Student: The target is MORN repeat-containing protein 2, isoform X4, possibly just one domain: MLPAMAGHDVFKVSFVFPNKDKYDGECTRTPDGVLERNGNGVHTTPNGITYKGNWKNDKMNGLGRLEHPSGAVYEGEFKDNMFHGTGTYTFPNGAKYIGNFNENKRPGTQTFLH

The starting nanobody, numbered sequentially along its chain, is: QVQLVETGGGLVQAGGSLRLSCAASGNLSRFYLAGWYRQAPGKQRELVAAILPNGATDYADSVQGRFTISRDNAKNAVYLQMNSLTPEDTAVYFCNAQSFLLYSTGSDNQYWGQGTQVTVSS

Predicted complex (target, then binder):
């Protein structure tokens, strides 16, 4: 009898979180019985934030689209819940940034200081 | 919980400058967007300036060239330098931060400060 391995038994769910977020998509079960988002799925919040795309071990990872009701949108690559690689960000006023969101340019605002 | 506190507002003569600061009680590096909005009496709140984690910025047309947004990770802060102010810049200015995280214990995905008044006299 082998323990289940992460990602080995992928299955689809429709799930409502305690905070009323919803997930409709692929999951796996950890060895201790906890569901993790893993694969393709859609996550929505009660206030209208939507992510549609890939998940790995309960984190946004791979290609996806994150929308905010303000009109802000990111579409592109994610790694461990972070914008990553190539993507397009649409600001709430409609202006767009198209480019790289590499980890070495992540939050900190000081992309290779001075 | 993250709290955002704005400072630096006040009364200034037209043509003058002010620097707004937004201090966060939590690590701002976890937010994909930080920015400033403003709301004049009787008007809707509007985006003034925004900054992404990679440093890309966006400005409202009305402030382009006069305002500069920046962030300082060591101080966990976001700033708005406002130059060449006019009476039409008079408003309450709000700091905003938006998180990447979807369902995380005890976390919200958007935070607002309480606002700081900027008044520009002619």
């Amino acid at each position: 009898m082998l323990p289940a391995m992460a990602g080995h038994d992928v299955f689809k769910v429709s799930f409502v979180f305690p905070n009323k977020d919803k997930y409709d998509g692929e999951c796996t079960r950890t060895p201790d019985g906890v569901l993790e988002r893993n694969g393709n799925g859609v996550h929505t919040t009660p206030n209208g934030i939507t992510y549609k795309g890939n998940w790995k071990n309960d984190k946004m990872n791979g290609l996806g689209r994150l929308e905010h009701p303000s009109g802000a949108v990111y579409e592109g690559e994610f790694k461990d819940n972070m914008f990553h690689g190539t993507g397009t960000y649409t600001f709430p006023n409609g202006a767009k940034y198209i480019g790289n969101f590499n980890e070495n340019k992540r939050p900190g605002t000081q992309t290779f200081l001075h | 919980q993250v709290q955002l506190v704005e400072t630096g507002g006040g009364l200034v003569q037209a043509g003058g400058s002010l620097r707004l600061s937004c201090a966060a009680s939590g690590n701002l590096s976890r937010f994909y967007l930080a920015g400033w909005y403003r709301q004049a009496p009787g008007k809707q709140r509007e985006l003034v300036a925004a900054i992404l984690p990679n440093g890309a910025t966006d400005y409202a047309d009305s402030v382009q060239g006069r305002f500069t947004i920046s962030r300082d990770n060591a101080k966990n802060a976001v700033y708005l330098q406002m130059n060449s102010l006019t009476p039409e810049d008079t408003a309450v200015y709000f700091c905003n931060a938006q998180s990447f995280l979807l369902y995380s214990t005890g976390s919200d995905n958007q935070y607002w400060g309480q606002g700081t008044q900027v008044t520009v006299s002619s």

What is the site like?

Tutor: It spans strands and loops, with aromatic target residues such as Tyr51, Trp55, Phe83, Tyr89 and Phe91 among polar ones. All structures and outcomes here are computed predictions, untested by experiment. Each mutant is compared with the working design, the best so far.

Student: Binder Ser29, in CDR1, has no steady target contact. Is binding lower or higher after Ser29Leu?

Tutor: Lower, in the prediction. The mutant has no reliable pose, and the contacts don't explain why.

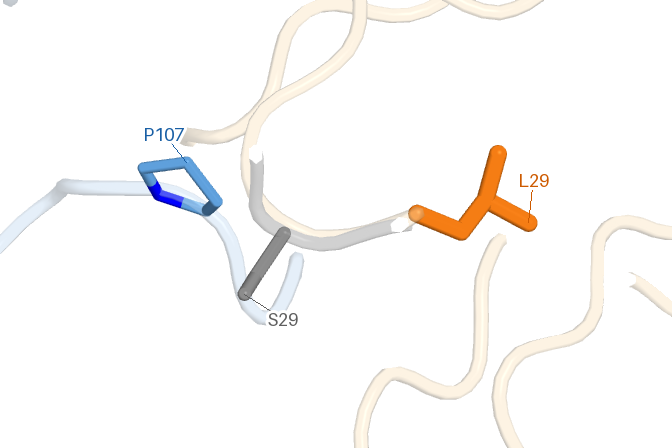
Ser29Leu overlaid on the earlier pose near target Pro107, with the old side chain gray, the new orange and target residues blue. The close-ups each come from a single predicted structure, whose polar contacts are dashed; the description keeps to bonds found in a majority of the models.

Student: Binder Leu102, in CDR3, packs against target His43, Tyr51 and Trp55, and its backbone hydrogen-bonds to Arg37. Does Leu102Glu leave binding intact?

Tutor: No, it impairs predicted binding. No convincing pose emerges, probably because burying a charge among those rings is costly.

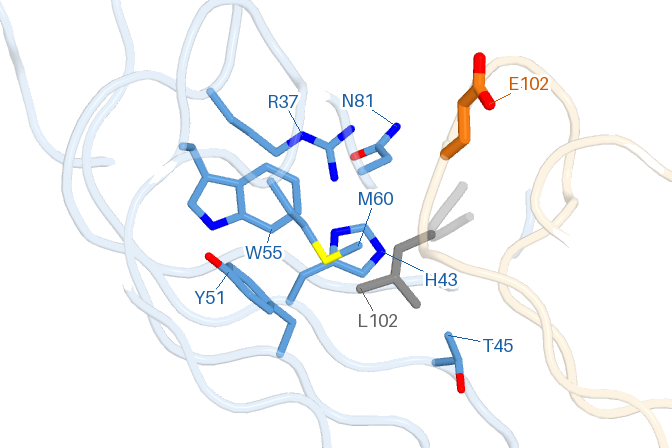
Leu102Glu with target Arg37, His43, Tyr51 and Trp55.

Student: Binder Asp58, in CDR2, touches target Phe91 and hydrogen-bonds to Asn93. Should Asp58Leu keep, gain or lose binding?

Tutor: It is expected to lose binding, and its placement is uncertain. Leucine's side chain cannot hydrogen-bond, which may be why.

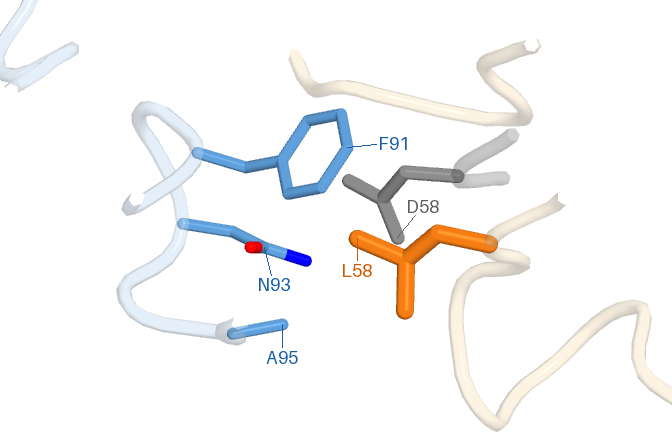
Asp58Leu with target Phe91, Asn93 and Ala95.

Student: Binder Ala50, in CDR2, also rests on target Phe91. What is the expected outcome of Ala50Glu?

Tutor: Greatly impaired binding, with no dependable pose. A larger, charged side chain presumably fits badly against that ring.

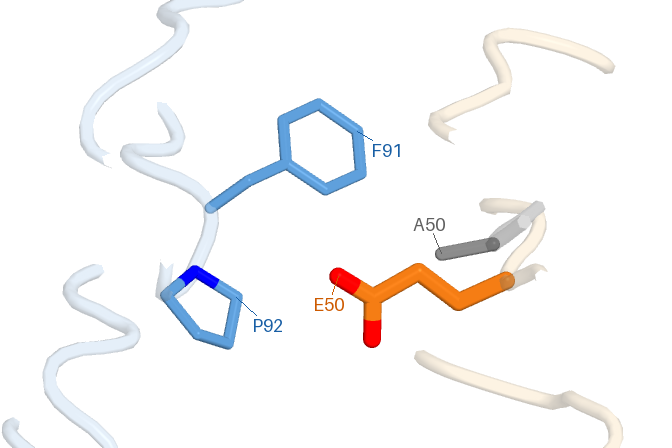
Ala50Glu with target Phe91 and Pro92.

Student: I need a binder at least as good as the working design. Does Leu102Met, at the position facing target His43, Tyr51 and Trp55, clear that bar?

Tutor: Yes, it is predicted to match it. Methionine contacts target His43, Thr45, Ile49, Tyr51 and Met60, suggesting that another flexible hydrophobe can serve. Without a gain, leucine stays.

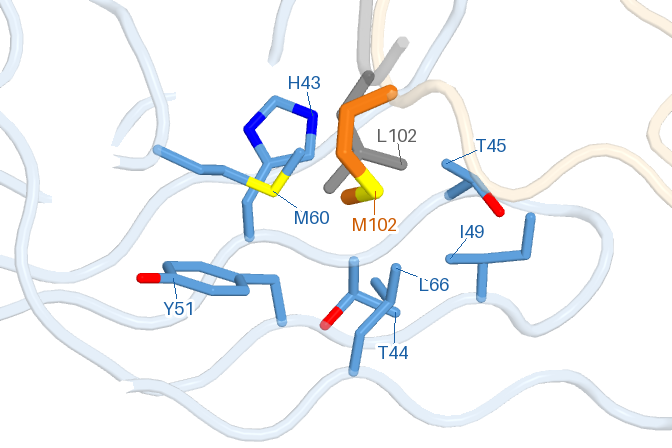
Leu102Met with target His43, Thr45, Ile49, Tyr51 and Met60.

Student: Binder Tyr103, in CDR3, lies against target Phe17, Pro18 and Asn19. How does Tyr103Gly affect the favourability of binding?

Tutor: It goes up in the prediction, so Gly103 enters the working design. The pose shifts, and glycine's backbone hydrogen-bonds to target Asn19 and Asp21. Shedding the ring probably lets the loop approach closely.

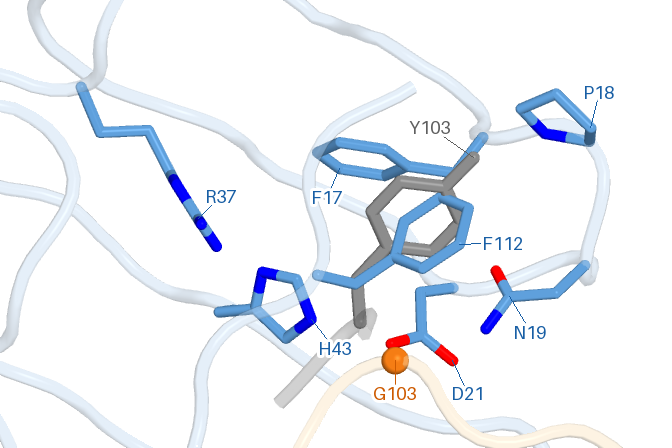
Tyr103Gly with target Phe17, Pro18, Asn19 and Asp21.

Student: Binder Tyr32, in CDR1, now touches target Phe83 and Tyr89. Is binding lower or higher after Tyr32Asn?

Tutor: Predicted binding is higher, and Asn32 is carried forward. It retains the contact with target Phe83, while binder Phe100 gains one with target Ala72. The smaller residue may let its neighbours settle better.

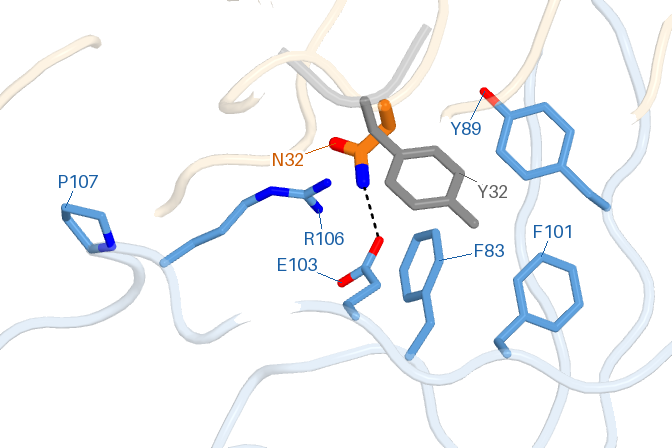
Tyr32Asn with target Phe83 and Tyr89.

Student: Binder Phe100, in CDR3, sits among target Ile49, Leu66, Glu67, His68, Ala72, Phe83 and Tyr89. Does Phe100Gly leave binding intact?

Tutor: No, modelled binding suffers. The binder repositions, and glycine only grazes target Met60 and Asn81. Removing the ring probably leaves this largely hydrophobic patch unfilled.

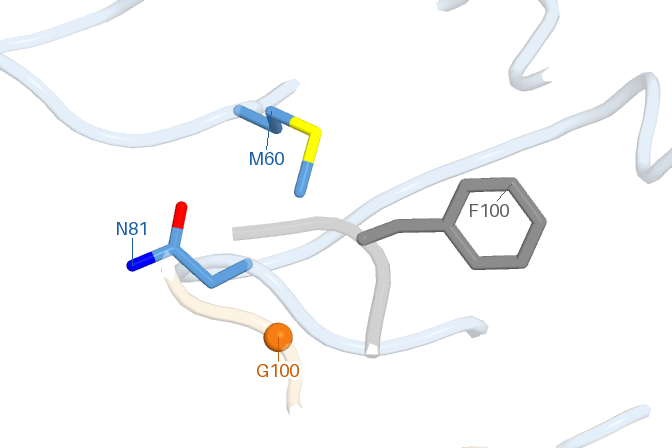
Phe100Gly near target Met60 and Asn81, with the old binder overlaid on the new pose.

Student: Binder Ser104, in CDR3, contacts target Asn19. Should Ser104Pro keep, gain or lose binding?

Tutor: It is expected to lose binding. Proline meets target Phe17 in an altered pose, and binder Phe100 loses target Ala72 and Tyr89. Proline's rigidity may distort the loop.

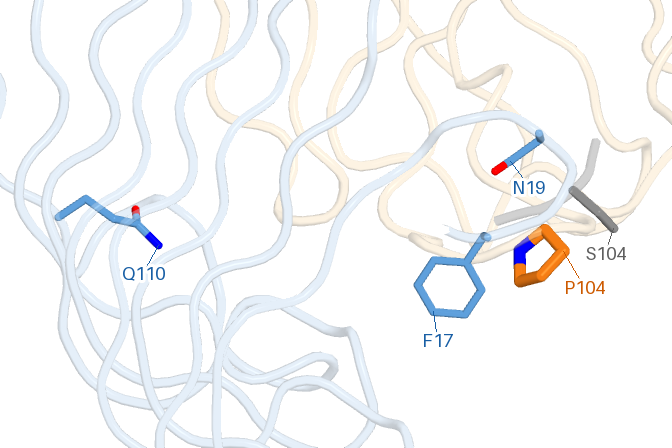
Ser104Pro with target Phe17, Asn19 and Gln110.

Student: Binder Phe31, in CDR1, makes no consistent target contact. What is the expected outcome of Phe31Tyr?

Tutor: Impaired binding. Tyrosine makes no consistent contact either, so the interface offers no explanation.

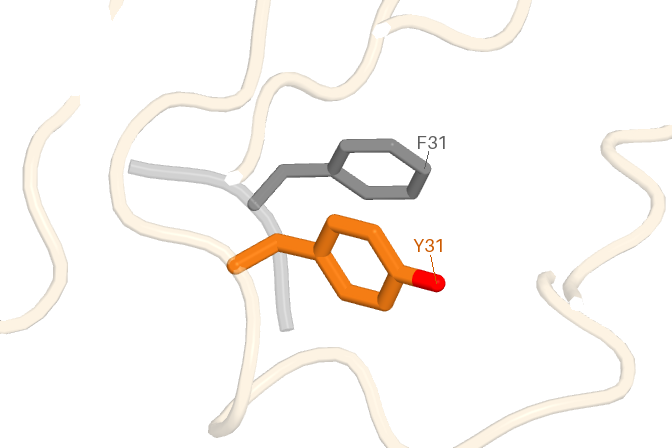
Phe31Tyr, with no target residue close enough to draw.

Student: Does Phe100Tyr, adding a hydroxyl to the ring in the patch around target Leu66 and Phe83, at least match the working design?

Tutor: No, it is predicted to fall short. The pose moves, and tyrosine holds only target Leu66, His68 and Phe83. The hydroxyl may be hard to accommodate there.

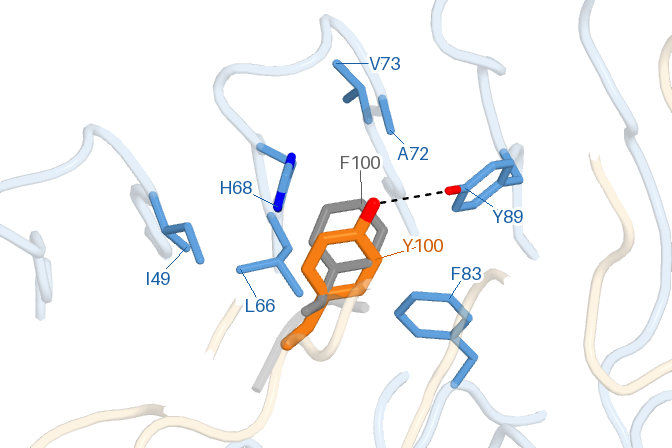
Phe100Tyr with target Ile49, Leu66, His68, Ala72, Phe83 and Tyr89.

Student: Binder Leu101, in CDR3, only brushes target Ile49. How does Leu101Ser affect the favourability of binding?

Tutor: It is essentially unaffected in the prediction. Serine brushes the same residue, so this side chain seems to contribute little. Leucine stays.

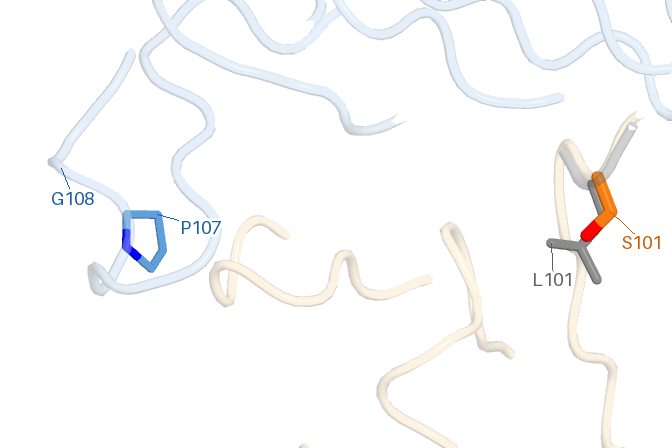
Leu101Ser with target Pro107 and Gly108.

Student: Back at the ring between target Leu66, His68 and Phe83, is binding lower or higher after Phe100Leu?

Tutor: Much lower, as modelled. The binder shifts, with leucine against target Met60, Leu66, Asn81 and Phe83. Hydrophobicity alone seems insufficient, and phenylalanine's shape probably matters. The contacts don't explain why leucine costs more than glycine.

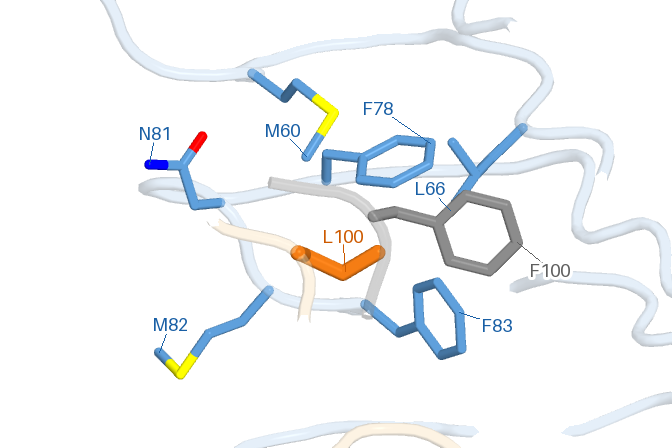
Phe100Leu near target Met60, Leu66, Asn81 and Phe83, with the old binder overlaid on the new pose.

Student: Binder Gly103 hydrogen-bonds through its backbone to target Asn19 and Asp21. Does Gly103His leave binding intact?

Tutor: No, predicted binding drops sharply. Both bonds vanish, and histidine scarcely reaches target Arg37 and Asn81. As with tyrosine, a ring here probably obstructs the backbone's approach.

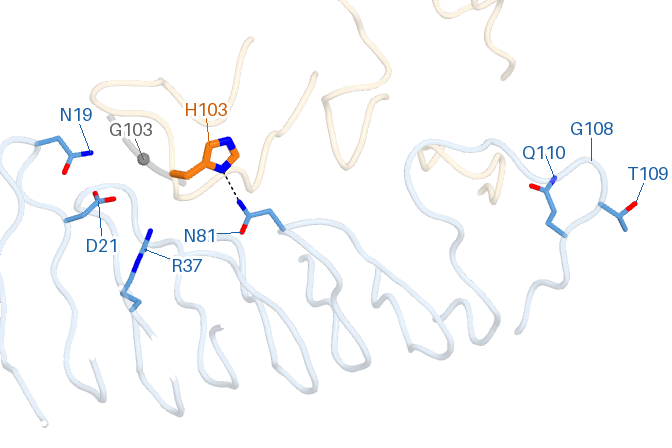
Gly103His with target Asn19, Asp21, Arg37 and Asn81.

Student: Binder Leu33, in CDR1, packs against target Tyr89, Phe91 and Pro92. Should Leu33Arg keep, gain or lose binding?

Tutor: It is expected to lose a great deal. In a changed pose, arginine merely skims target Tyr89 and Pro92. A long, charged side chain probably cannot replace leucine's compact nonpolar packing.

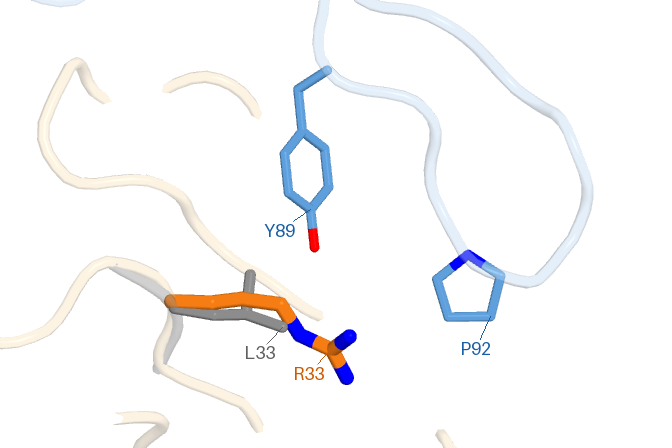
Leu33Arg near target Tyr89 and Pro92, with the old binder overlaid on the new pose.

Student: Binder Gln110, in CDR3, touches target His68. What is the expected outcome of Gln110Trp?

Tutor: Improved binding, and Trp110 joins the working design. Tryptophan covers target Ile49, His68 and Ala72. The pose shifts, and binder Asn32 gains hydrogen bonds to the backbone of target Asn81 and Phe83. Both the broad ring and the repositioning may help.

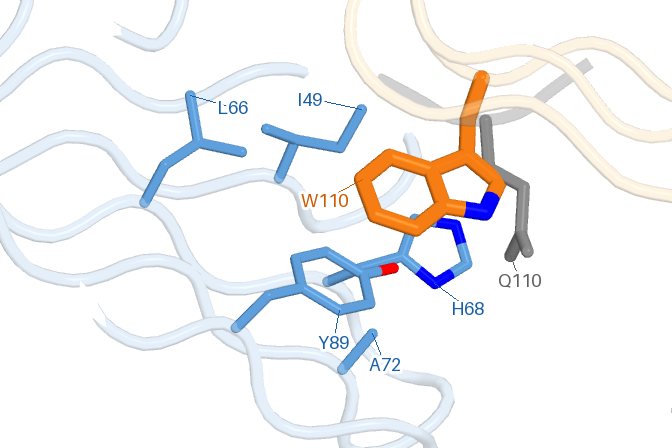
Gln110Trp near target Ile49, His68 and Ala72, with the old binder overlaid on the new pose.

Student: Binder Arg30, in CDR1, now lies against target Met82 and forms a salt bridge with target Glu103. Does Arg30Ser at least match the working design?

Tutor: No, it is predicted to fall far short. Serine has no lasting contact, presumably lacking both the reach and the charge.

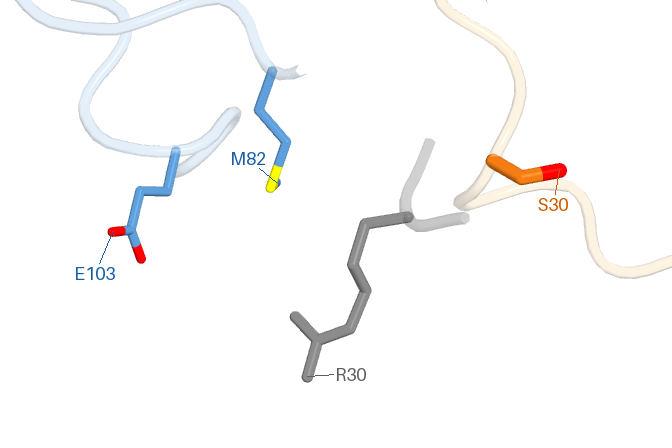
Arg30Ser with target Met82 and Glu103.

Student: Binder Asp58 now touches target Phe112 and hydrogen-bonds to His114. How does Asp58Gln affect the favourability of binding?

Tutor: It goes down steeply in the prediction. Glutamine contacts target Phe91 and Phe112 but loses the hydrogen bond. Since leucine also fared worse, aspartate's short, charged side chain may be what suits this spot.

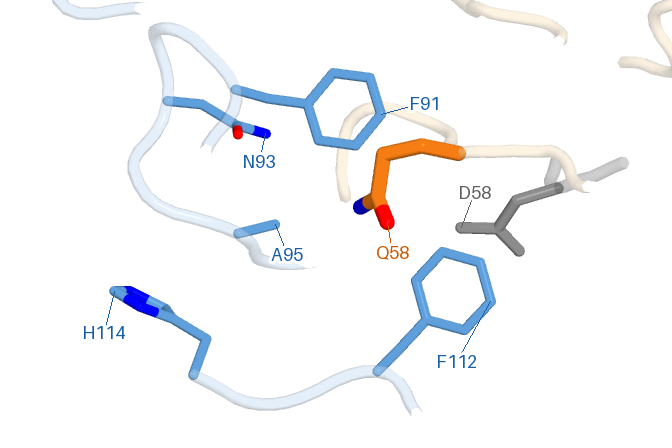
Asp58Gln with target Phe91, Phe112 and His114.

Student: Binder Leu102 now packs against target His43, Tyr51, Trp55 and Met60, with its backbone bonded to Arg37. In this setting, is binding lower or higher after Leu102Glu?

Tutor: Far lower, as modelled. Glutamate only grazes target Asn81, the pose changes, and binder Arg30 loses its salt bridge. Again, the pocket seems to reject a charge.

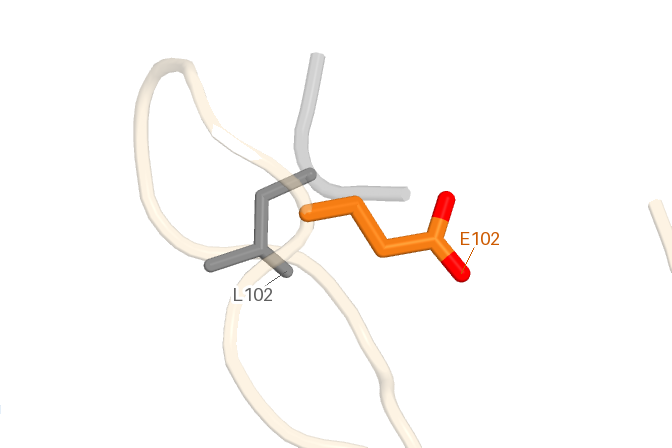
Leu102Glu, with the old binder overlaid on the new pose and no target residue close enough to draw.

Student: Which design is best overall?

Tutor: Tyr32Asn/Tyr103Gly/Gln110Trp, which is predicted to bind far better than the start, with moderate confidence in its interface: QVQLVETGGGLVQAGGSLRLSCAASGNLSRFNLAGWYRQAPGKQRELVAAILPNGATDYADSVQGRFTISRDNAKNAVYLQMNSLTPEDTAVYFCNAQSFLLGSTGSDNWYWGQGTQVTVSS

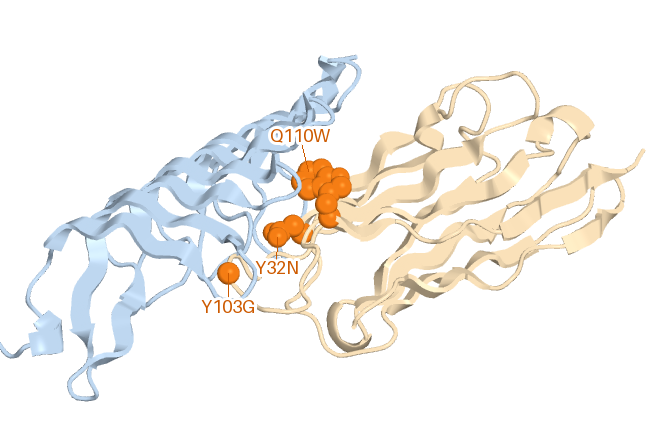
The final complex, with the target pale blue, the binder pale orange and the changed side chains as orange spheres.

Student: What does this target want from a binder?

Tutor: The predictions favor nonpolar anchors: binder Phe100 against target Met60, Leu66 and Phe83; leucine or methionine at binder position 102 by target His43 and Tyr51; and binder Trp110 over target Ile49, His68 and Ala72. Binder Leu33 and the small Ala50 cover target Phe91.

Around these, they favor well-placed polar contacts: binder Arg30 with target Glu103, binder Asp58 with target His114, binder Asn32 with the target's backbone, and binder Gly103 bringing its own backbone close to target Asp21.

They disfavor charges at binder positions 33, 50 and 102, rings at 103, proline at 104, and replacing Phe100 even with similar residues. Binder position 101 tolerates serine, but a lack of contacts doesn't make a position free to change, as 29 and 31 show.